Student: The target is a pyridoxamine 5'-phosphate oxidase family protein from Bacillota.

Its sequence is: METEFEKQQALFWQQVGEHGCMVLSTSLHDEVTSRMMSFLLLEGELWFQTDRRFQKYRQLRENPRVSLCRDNMTIQGLCREVGRPSDNPAFCEKYRQFFSRSYRLYTGLEEERLFAITPVKAQKWMYDEDGQPYVETLDFRQRVYEKEAYPCQKSSCPSF

The starting minibinder is: MKVTVPKQDAEIMIENIKKSDPELYKKGEEAVKKGEVPSNDSVLLVYNILKGLEESPDPVVFYINEP

The two are predicted to dock like this:
Amino acid sequence: METEFEKQQALFWQQVGEHGCMVLSTSLHDEVTSRMMSFLLLEGELWFQTDRRFQKYRQLRENPRVSLCRDNMTIQGLCREVGRPSDNPAFCEKYRQFFSRSYRLYTGLEEERLFAITPVKAQKWMYDEDGQPYVETLDFRQRVYEKEAYPCQKSSCPSF
Amino acid sequence: MKVTVPKQDAEIMIENIKKSDPELYKKGEEAVKKGEVPSNDSVLLVYNILKGLEESPDPVVFYINEP
């Protein structure tokens, strides 16, 4: 029997898509950096490659916590190094198909490293028919789906 | 898409392209010298990184057509 979490997870991944670009945020010692990255969705994880000499790699070596953002979606996750992308045929097949220039230029380079992001929590900002904001949340550790209205500010303030 | 990276990372990006496709690098370098914007997307990538390194010493800013 499919749970509500499993139904909503499938819908969320459908919106993310099998491949695409998202803003990846990494951090170390209070320095936060962000950049667009190309991702593949493989077996419920988001996979990417990068050069081990980049700032993002140096941050990820010590802090696996990441955030991804695209449109109204955010994903908090834990990022792990898997190895060289050229040693992973399943990754290479899809990456060559969807990101062929990057595949040709980078995937075979000695310094290129493969990462997978395990989602921890995903959120989606929404507006109902009356224009009121709400958030859908997937908690991957607890396997809970929640839909919550945003807290309203007190109406006693005349400027609102 | 606008890219902002540390100078060191931009240098690594260009080093990787030069290593993997030296002829592509050469075409981008020649385009910079001529001051002519390339029409080929891969040559344009090299051109934009090199211009970014020239114009934006740290951080480096440049545009790419796709991630």
């Amino acid at each position: 029997m499919e749970t509500e979490f499993e139904k909503q997870q499938a819908l969320f991944w459908q919106q993310v898509g099998e491949h695409g670009c998202m803003v990846l945020s990494t951090s170390l010692h209070d320095e936060v950096t962000s950049r667009m990255m190309s991702f593949l969705l493989l077996e419920g994880e988001l996979w990417f490659q990068t050069d081990r000499r980049f700032q993002k790699y140096r941050q990820l070596r010590e802090n696996p916590r990441v955030s991804l953002c695209r449109d109204n979606m955010t994903i908090q996750g834990l990022c792990r190094e898997v190895g060289r992308p050229s040693d992973n045929p399943a990754f290479c097949e899809k990456y060559r198909q969807f990101f062929s220039r990057s595949y040709r230029l980078y995937t075979g380079l000695e310094e290129e490293r493969l990462f997978a992001i395990t989602p921890v929590k995903a959120q989606k900002w929404m507006y109902d028919e009356d224009g009121q904001p709400y958030v859908e949340t997937l908690d991957f550790r607890q396997r809970v789906y929640e839909k919550e209205a945003y807290p309203c500010q007190k109406s006693s303030c005349p400027s609102f | 898409m606008k890219v902002t990276v540390p100078k060191q990372d931009a240098e690594i990006m260009i080093e990787n392209i030069k290593k993997s496709d030296p002829e592509l690098y050469k075409k981008g370098e020649e385009a910079v010298k001529k001051g002519e914007v390339p029409s080929n997307d891969s040559v344009l990538l090299v051109y934009n990184i090199l211009k970014g390194l020239e114009e934006s010493p740290d951080p480096v800013v440049f545009y790419i057509n796709e991630p």

Tutor: All the structures and binding effects we discuss are computed predictions, not laboratory measurements.

Student: Briefly, what does the binder substitution I12V do to binding?

Tutor: It greatly impairs predicted binding. I12, in the binder's first helix, rests against target residues D51, R53 and F54. With valine there is no reliable model of the complex. Valine is only one carbon smaller, which suggests that this spot needs isoleucine's full reach. The starting design remains the parent, the best so far, on which the next trial builds.

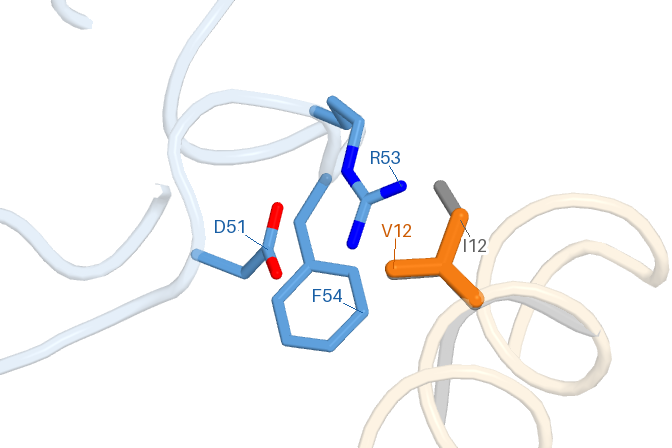
I12V is laid onto the parent's pose, with the old side chain gray, the new one orange, and target residues D51, R53 and F54 blue. In every panel, a dashed line is a polar contact in that particular model; the description keeps to bonds found in a majority of the models.

Student: Is E15N bad news for binding?

Tutor: Yes, predicted binding suffers badly. The binder's E15, also in the first helix, forms a salt bridge with target R53, while the variant has no dependable placement. Asparagine is shorter and uncharged, so losing that pairing is a likely cause. The parent stays.

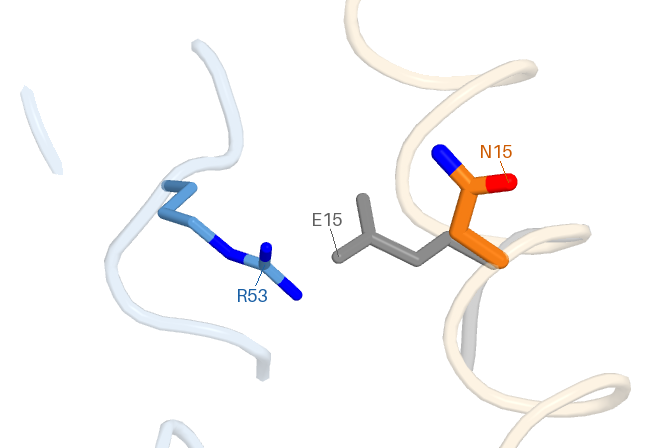
E15N is laid onto the parent's pose beside target R53.

Student: Would you keep the variant with D9N and L24F, or drop it?

Tutor: Drop it; modelled binding is far worse. In the binder's first helix, D9 lies against target F54 and hydrogen-bonds to the backbone of target Q55. L24, in its second helix, only grazes target L105. The variant cannot be placed with confidence, and either substitution could be responsible.

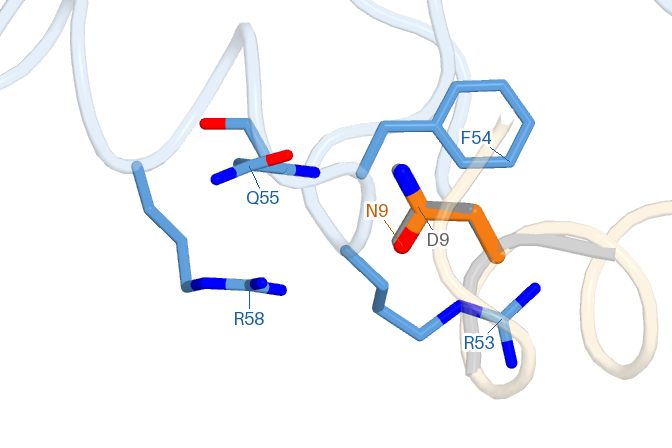
D9N is laid onto the parent's pose near target R53, F54, Q55 and R58.

Student: Is S42D expected to increase the binder's affinity for the target?

Tutor: Yes, a large increase is expected. S42, in the binder's third helix, hardly reaches target R101 and R104. Aspartate forms salt bridges with both and also rests against R101, so matching this positive patch probably explains the gain. Elsewhere, binder I12 loses contact with target D51, and binder K19 no longer sits close to the like-charged target R53. This variant becomes the parent.

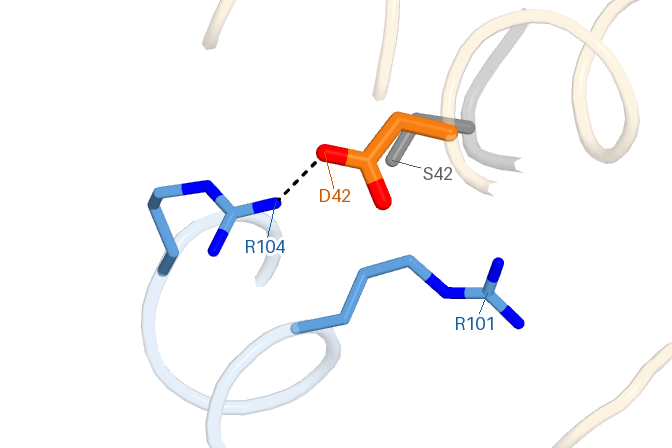
S42D is shown with target R101 and R104.

Student: In short, how does I12F affect binding?

Tutor: It impairs predicted binding severely, so I12 stays. The parent's isoleucine sits against target R53 and F54, and phenylalanine yields no trustworthy bound arrangement. Since a smaller and a larger hydrophobic residue both fare poorly, the position seems to demand a particular shape.

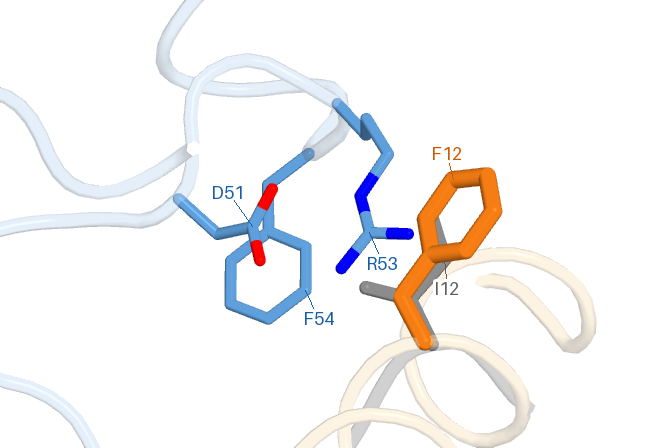
I12F is shown with target D51, R53 and F54.

Student: Frankly, is N16S together with E66H bad news?

Tutor: No, it's neutral news for predicted binding. N16, in the binder's first helix, hydrogen-bonds to target D51 and R53 and touches target Y106 and L109. Serine retains the R53 bond and the Y106 contact. Binder loop residue 66 hydrogen-bonds to target R101 through its backbone, which histidine does just as glutamate does. The parent is unchanged.

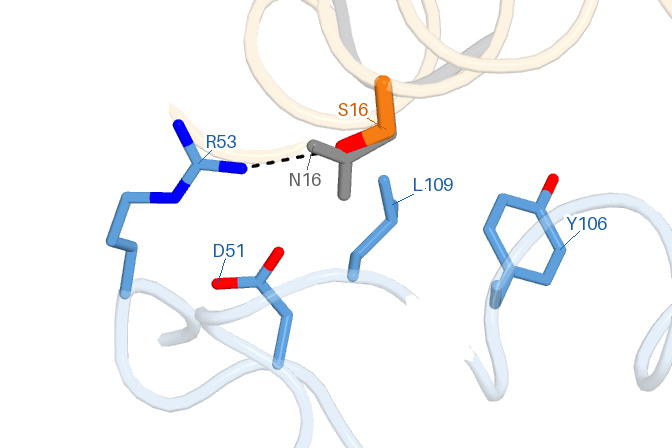
N16S is shown with target D51, R53, Y106 and L109.

Student: Would you keep or drop N16S on its own?

Tutor: Either way, predicted binding hardly shifts, so the parent keeps N16. Serine again holds on to target R53 and Y106, though here binder D9 also loses its hydrogen bond to the backbone of target Q55. Asparagine's additional contacts appear dispensable.

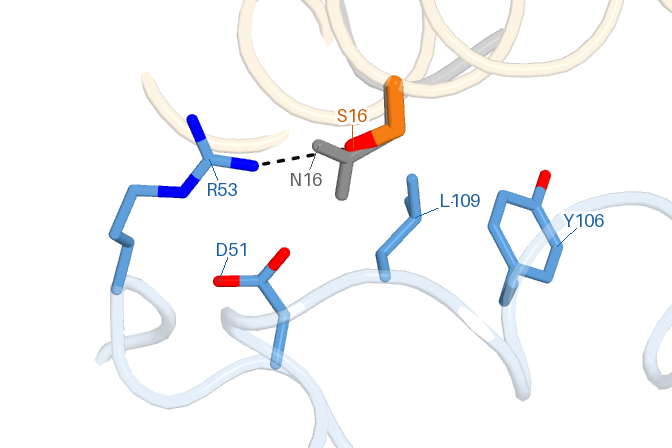
N16S alone is shown with target D51, R53, Y106 and L109.

Student: Are I17F and P67N together expected to raise affinity?

Tutor: No, a large decrease is expected, and neither is carried forward. I17, in the binder's first helix, lies against target Y106, whereas phenylalanine meets target L105 instead. At the binder's tail, P67 rests on target C21, which asparagine only brushes. Either loss of nonpolar packing could matter, and this trial cannot separate them.

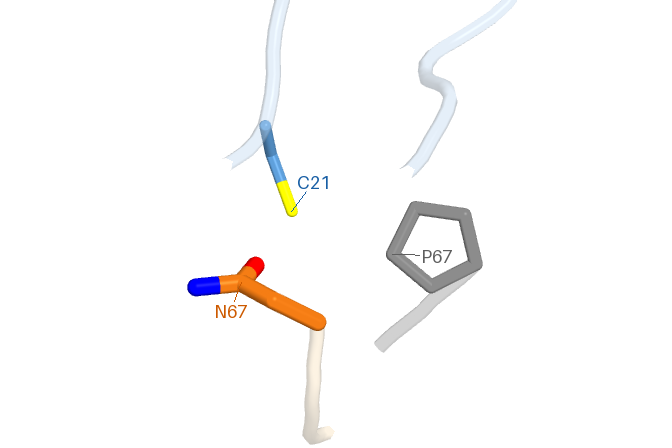
P67N is shown near target C21, with the parent laid onto the new pose.

Student: Briefly, what about M1V with P67M?

Tutor: Essentially no effect on predicted binding. M1, in the binder's first strand, sits against target M36, which valine scarcely reaches. Methionine at binder position 67 trades proline's contact with target C21 for a light touch on target F98 and F99, and binder I12 regains target D51. The chain ends seem fairly tolerant, but the parent stays.

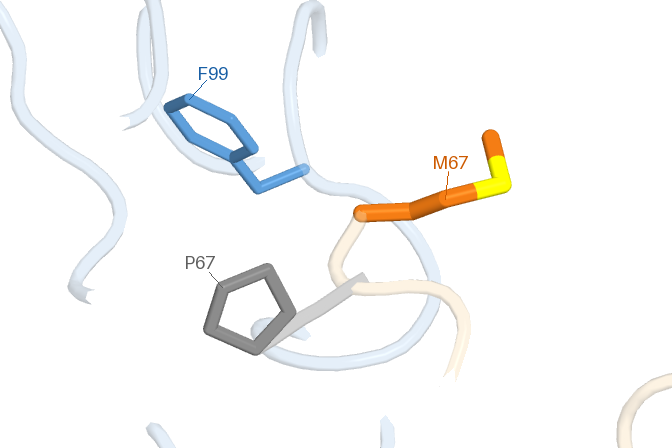
P67M is shown near target F99, with the parent laid onto the new pose.

Student: Real talk, is S20V bad news for binding?

Tutor: Yes, computed binding suffers heavily, so S20 stays. This serine in the binder's first helix nestles against target L105 and hydrogen-bonds to its backbone. The valine variant has no reliable placement. Valine lacks the hydroxyl and adds a branch, so it may both forfeit the bond and crowd the spot.

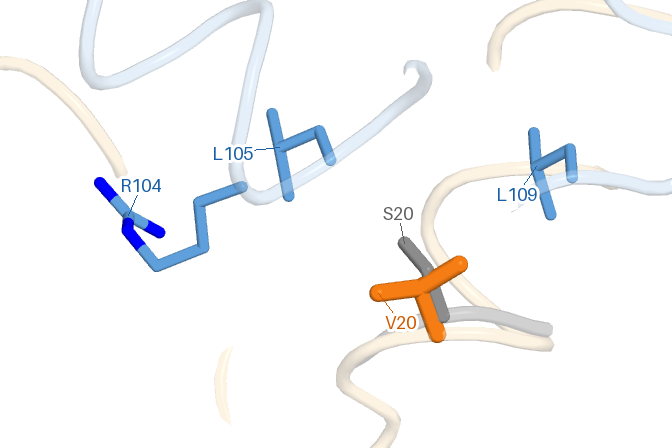
S20V is shown with target R104, L105 and L109.

Student: Would you keep the N16E variant or drop it?

Tutor: Drop it; predicted binding falls sharply. The binder's N16 hydrogen-bonds to target D51 and R53, but no convincing complex emerges with glutamate. Because serine is tolerated here, the trouble probably lies in what glutamate adds: length, and a negative charge near target D51.

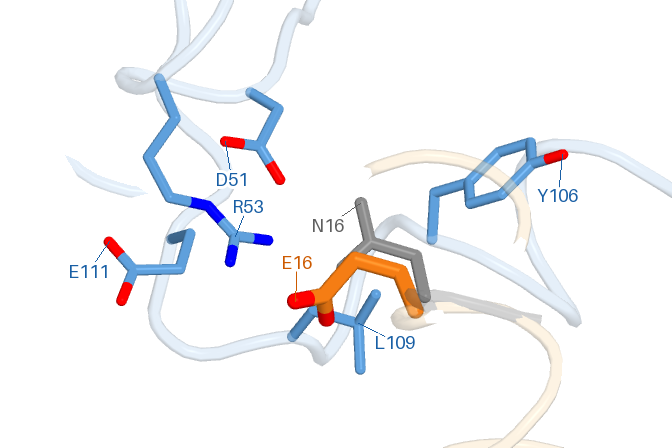
N16E is laid onto the parent's pose near target D51, R53, Y106, L109 and E111.

Student: Is L45Y expected to increase affinity?

Tutor: Yes, an increase is expected. L45, in the binder's third helix, contacts only target R101. Tyrosine keeps that contact, extends to target L105 and Y106, and hydrogen-bonds to Y106. A broad ring with a polar tip seems well suited to that surface. Meanwhile, binder E66 gains a salt bridge with target R101, and binder D42 stops packing against that arginine. The new parent carries S42D and L45Y.

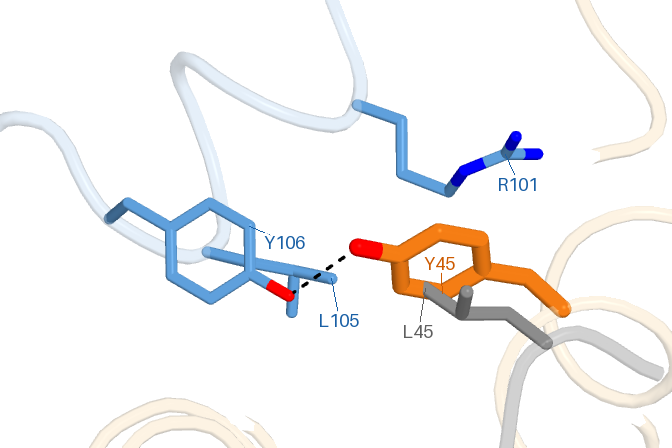
L45Y is shown with target R101, L105 and Y106.

Student: N16Y and binding?

Tutor: It strongly impairs predicted binding, so N16 stays. Tyrosine preserves the hydrogen bonds to target D51 and R53 and the contacts with Y106 and L109, and adds packing against target D51, R53 and E111. Binder D42 also settles back against target R101. These contacts don't explain the loss, though the serine and glutamate results also fit a preference for a compact residue.

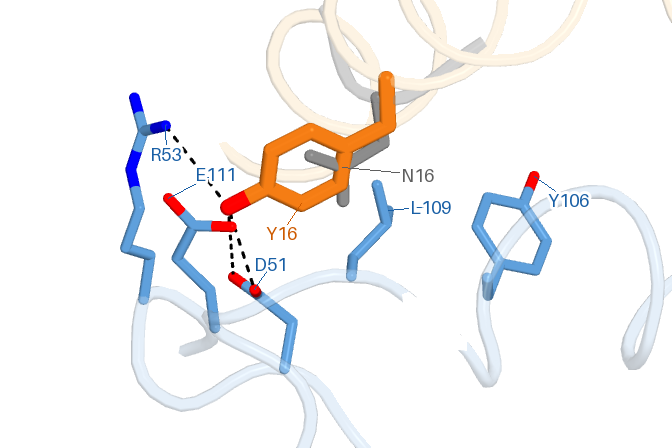
N16Y is shown with target D51, R53, Y106, L109 and E111.

Student: Is N65K bad news, then?

Tutor: No, the prediction is about neutral. N65, in the binder's tail loop, only skims target R101, and lysine makes no lasting contact with the target. Binder P67 picks up target F99. Asparagine apparently contributes little that could be lost, and the parent is unchanged.

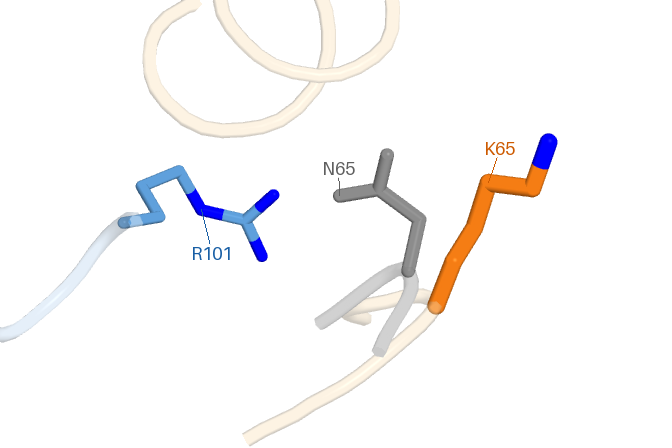
N65K is shown with target R101.

Student: Would you keep Y45F or drop it?

Tutor: Drop it; modelled binding is much weaker. Phenylalanine still lies against target R101 and L105, but loses both the packing and the hydrogen bond with target Y106. The side chains differ only by a hydroxyl, which points to that group as central to tyrosine's advantage.

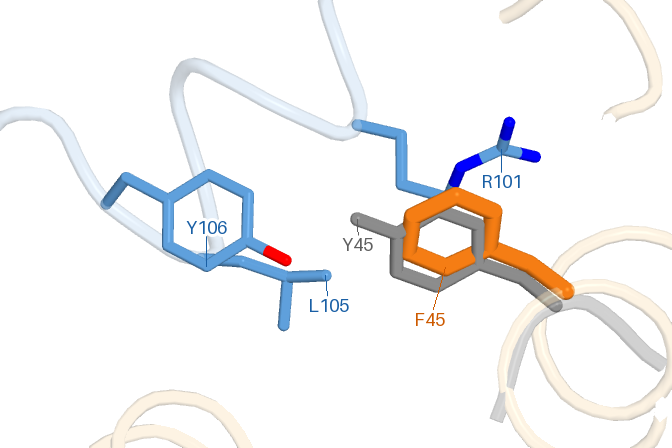
Y45F is shown with target R101, L105 and Y106.

Student: Should we expect higher affinity from P57D with N65D?

Tutor: Yes, an increase is expected. Binder loop position 57 has no lasting target contact before or after. At binder position 65, aspartate turns a glancing contact with target R101 into a salt bridge. Binder E66 gives up its own packing and salt bridge with R101, while binder P67 gains target C21. The new charge pairing is a plausible cause, but neither substitution is tested alone. Both join the parent.

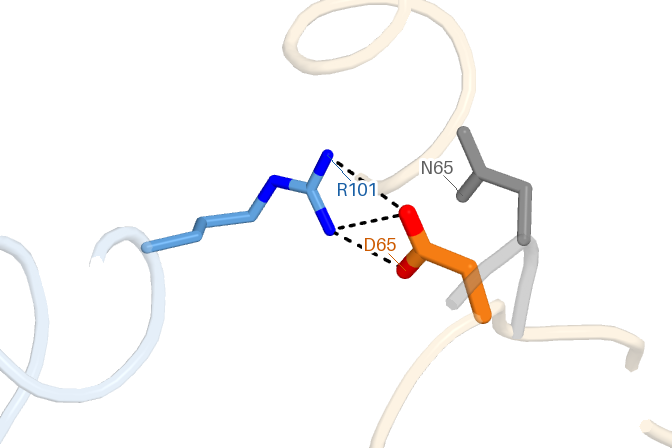
N65D is shown with target R101.

Student: Honestly, is D42L bad news for binding?

Tutor: Yes, predicted binding suffers greatly, so D42 stays. Leucine leans on target R101 but cannot replace aspartate's salt bridges with R101 and R104. Binder D41 loses its backbone hydrogen bond to target R101, and binder M1 loses target C21. A new salt bridge from binder D21 to target R104 apparently fails to compensate. With serine and leucine both far behind aspartate, charge looks decisive here.

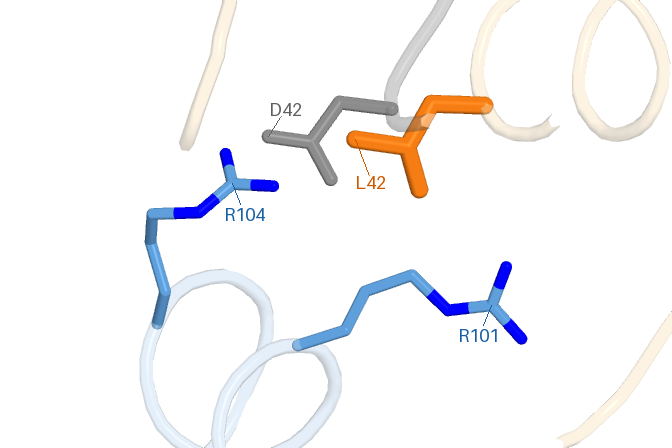
D42L is shown with target R101 and R104.

Student: Briefly, what does S20D do?

Tutor: It impairs predicted binding by a wide margin, and S20 stays. Serine fits against target L105 and bonds to its backbone, whereas aspartate gives no dependable complex. Like valine, aspartate is larger and lacks serine's hydrogen-bond donor, which may explain why both fare poorly.

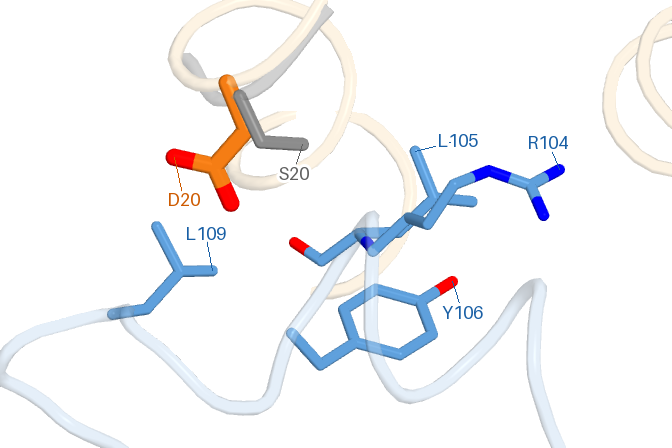
S20D is laid onto the parent's pose near target R104, L105, Y106 and L109.

Student: Would you keep the Y45L variant or drop it?

Tutor: Drop it; predicted binding suffers. Returning to leucine preserves contact with target R101 but gives up target L105 and Y106, including the hydrogen bond. Binder D42 regains packing against target R101, and binder M1 loses target C21. Tyrosine's advantage therefore holds in this parent too.

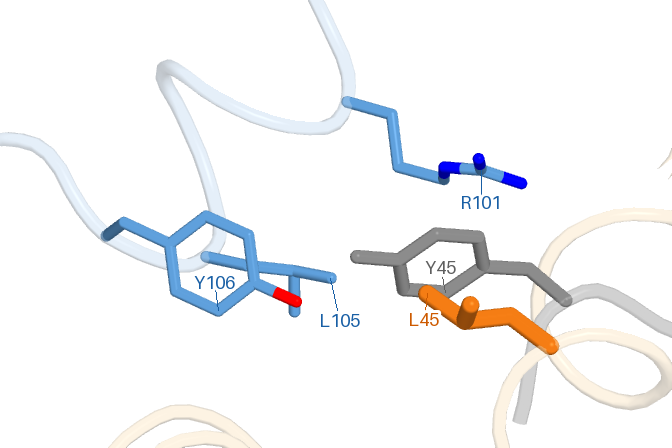
Y45L is shown with target R101, L105 and Y106.

Student: Which design comes out best overall?

Tutor: The one carrying S42D, L45Y, P57D and N65D. Its predicted binding is far better than the starting design's, and its interface is modelled with confidence.

Its sequence is: MKVTVPKQDAEIMIENIKKSDPELYKKGEEAVKKGEVPSNDDVLYVYNILKGLEESDDPVVFYIDEP

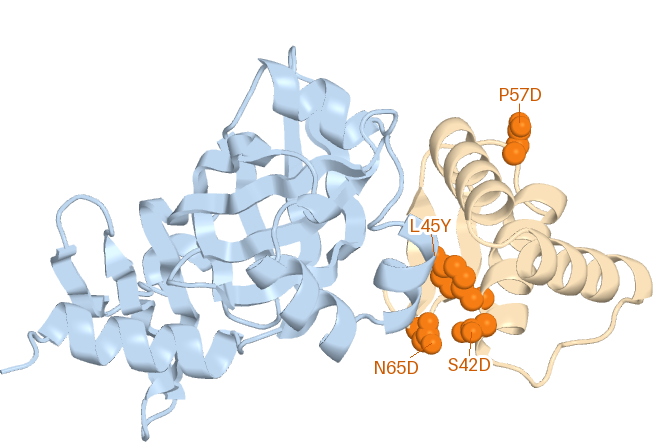
The whole final complex is shown with the target pale blue, the binder pale orange, and the side chains that differ from the start as orange spheres.

Student: So what does this target want from a binder?

Tutor: The predictions favor negative charge facing target R101 and R104, most clearly aspartate at binder position 42. Aspartate at binder position 65 also pairs with R101, though its benefit is seen only alongside P57D. At binder position 45 they favor tyrosine, whose ring covers target R101 and L105 and whose hydroxyl appears to secure target Y106.

Along the binder's first helix, they favor a close fit: isoleucine at 12 against target R53 and F54, glutamate at 15 to pair with target R53, a compact polar residue such as asparagine or serine at 16, and serine at 20 for the backbone of target L105. Binder D9 and I17 are prudent to keep, although each is changed only as part of a pair. The binder's ends look more forgiving.

On the binder, the predictions argue against resizing position 12, removing the charge at 15 or 42, enlarging 16 or 20, and losing the hydroxyl at 45. As N16Y shows, touching more of the target does not by itself improve predicted binding.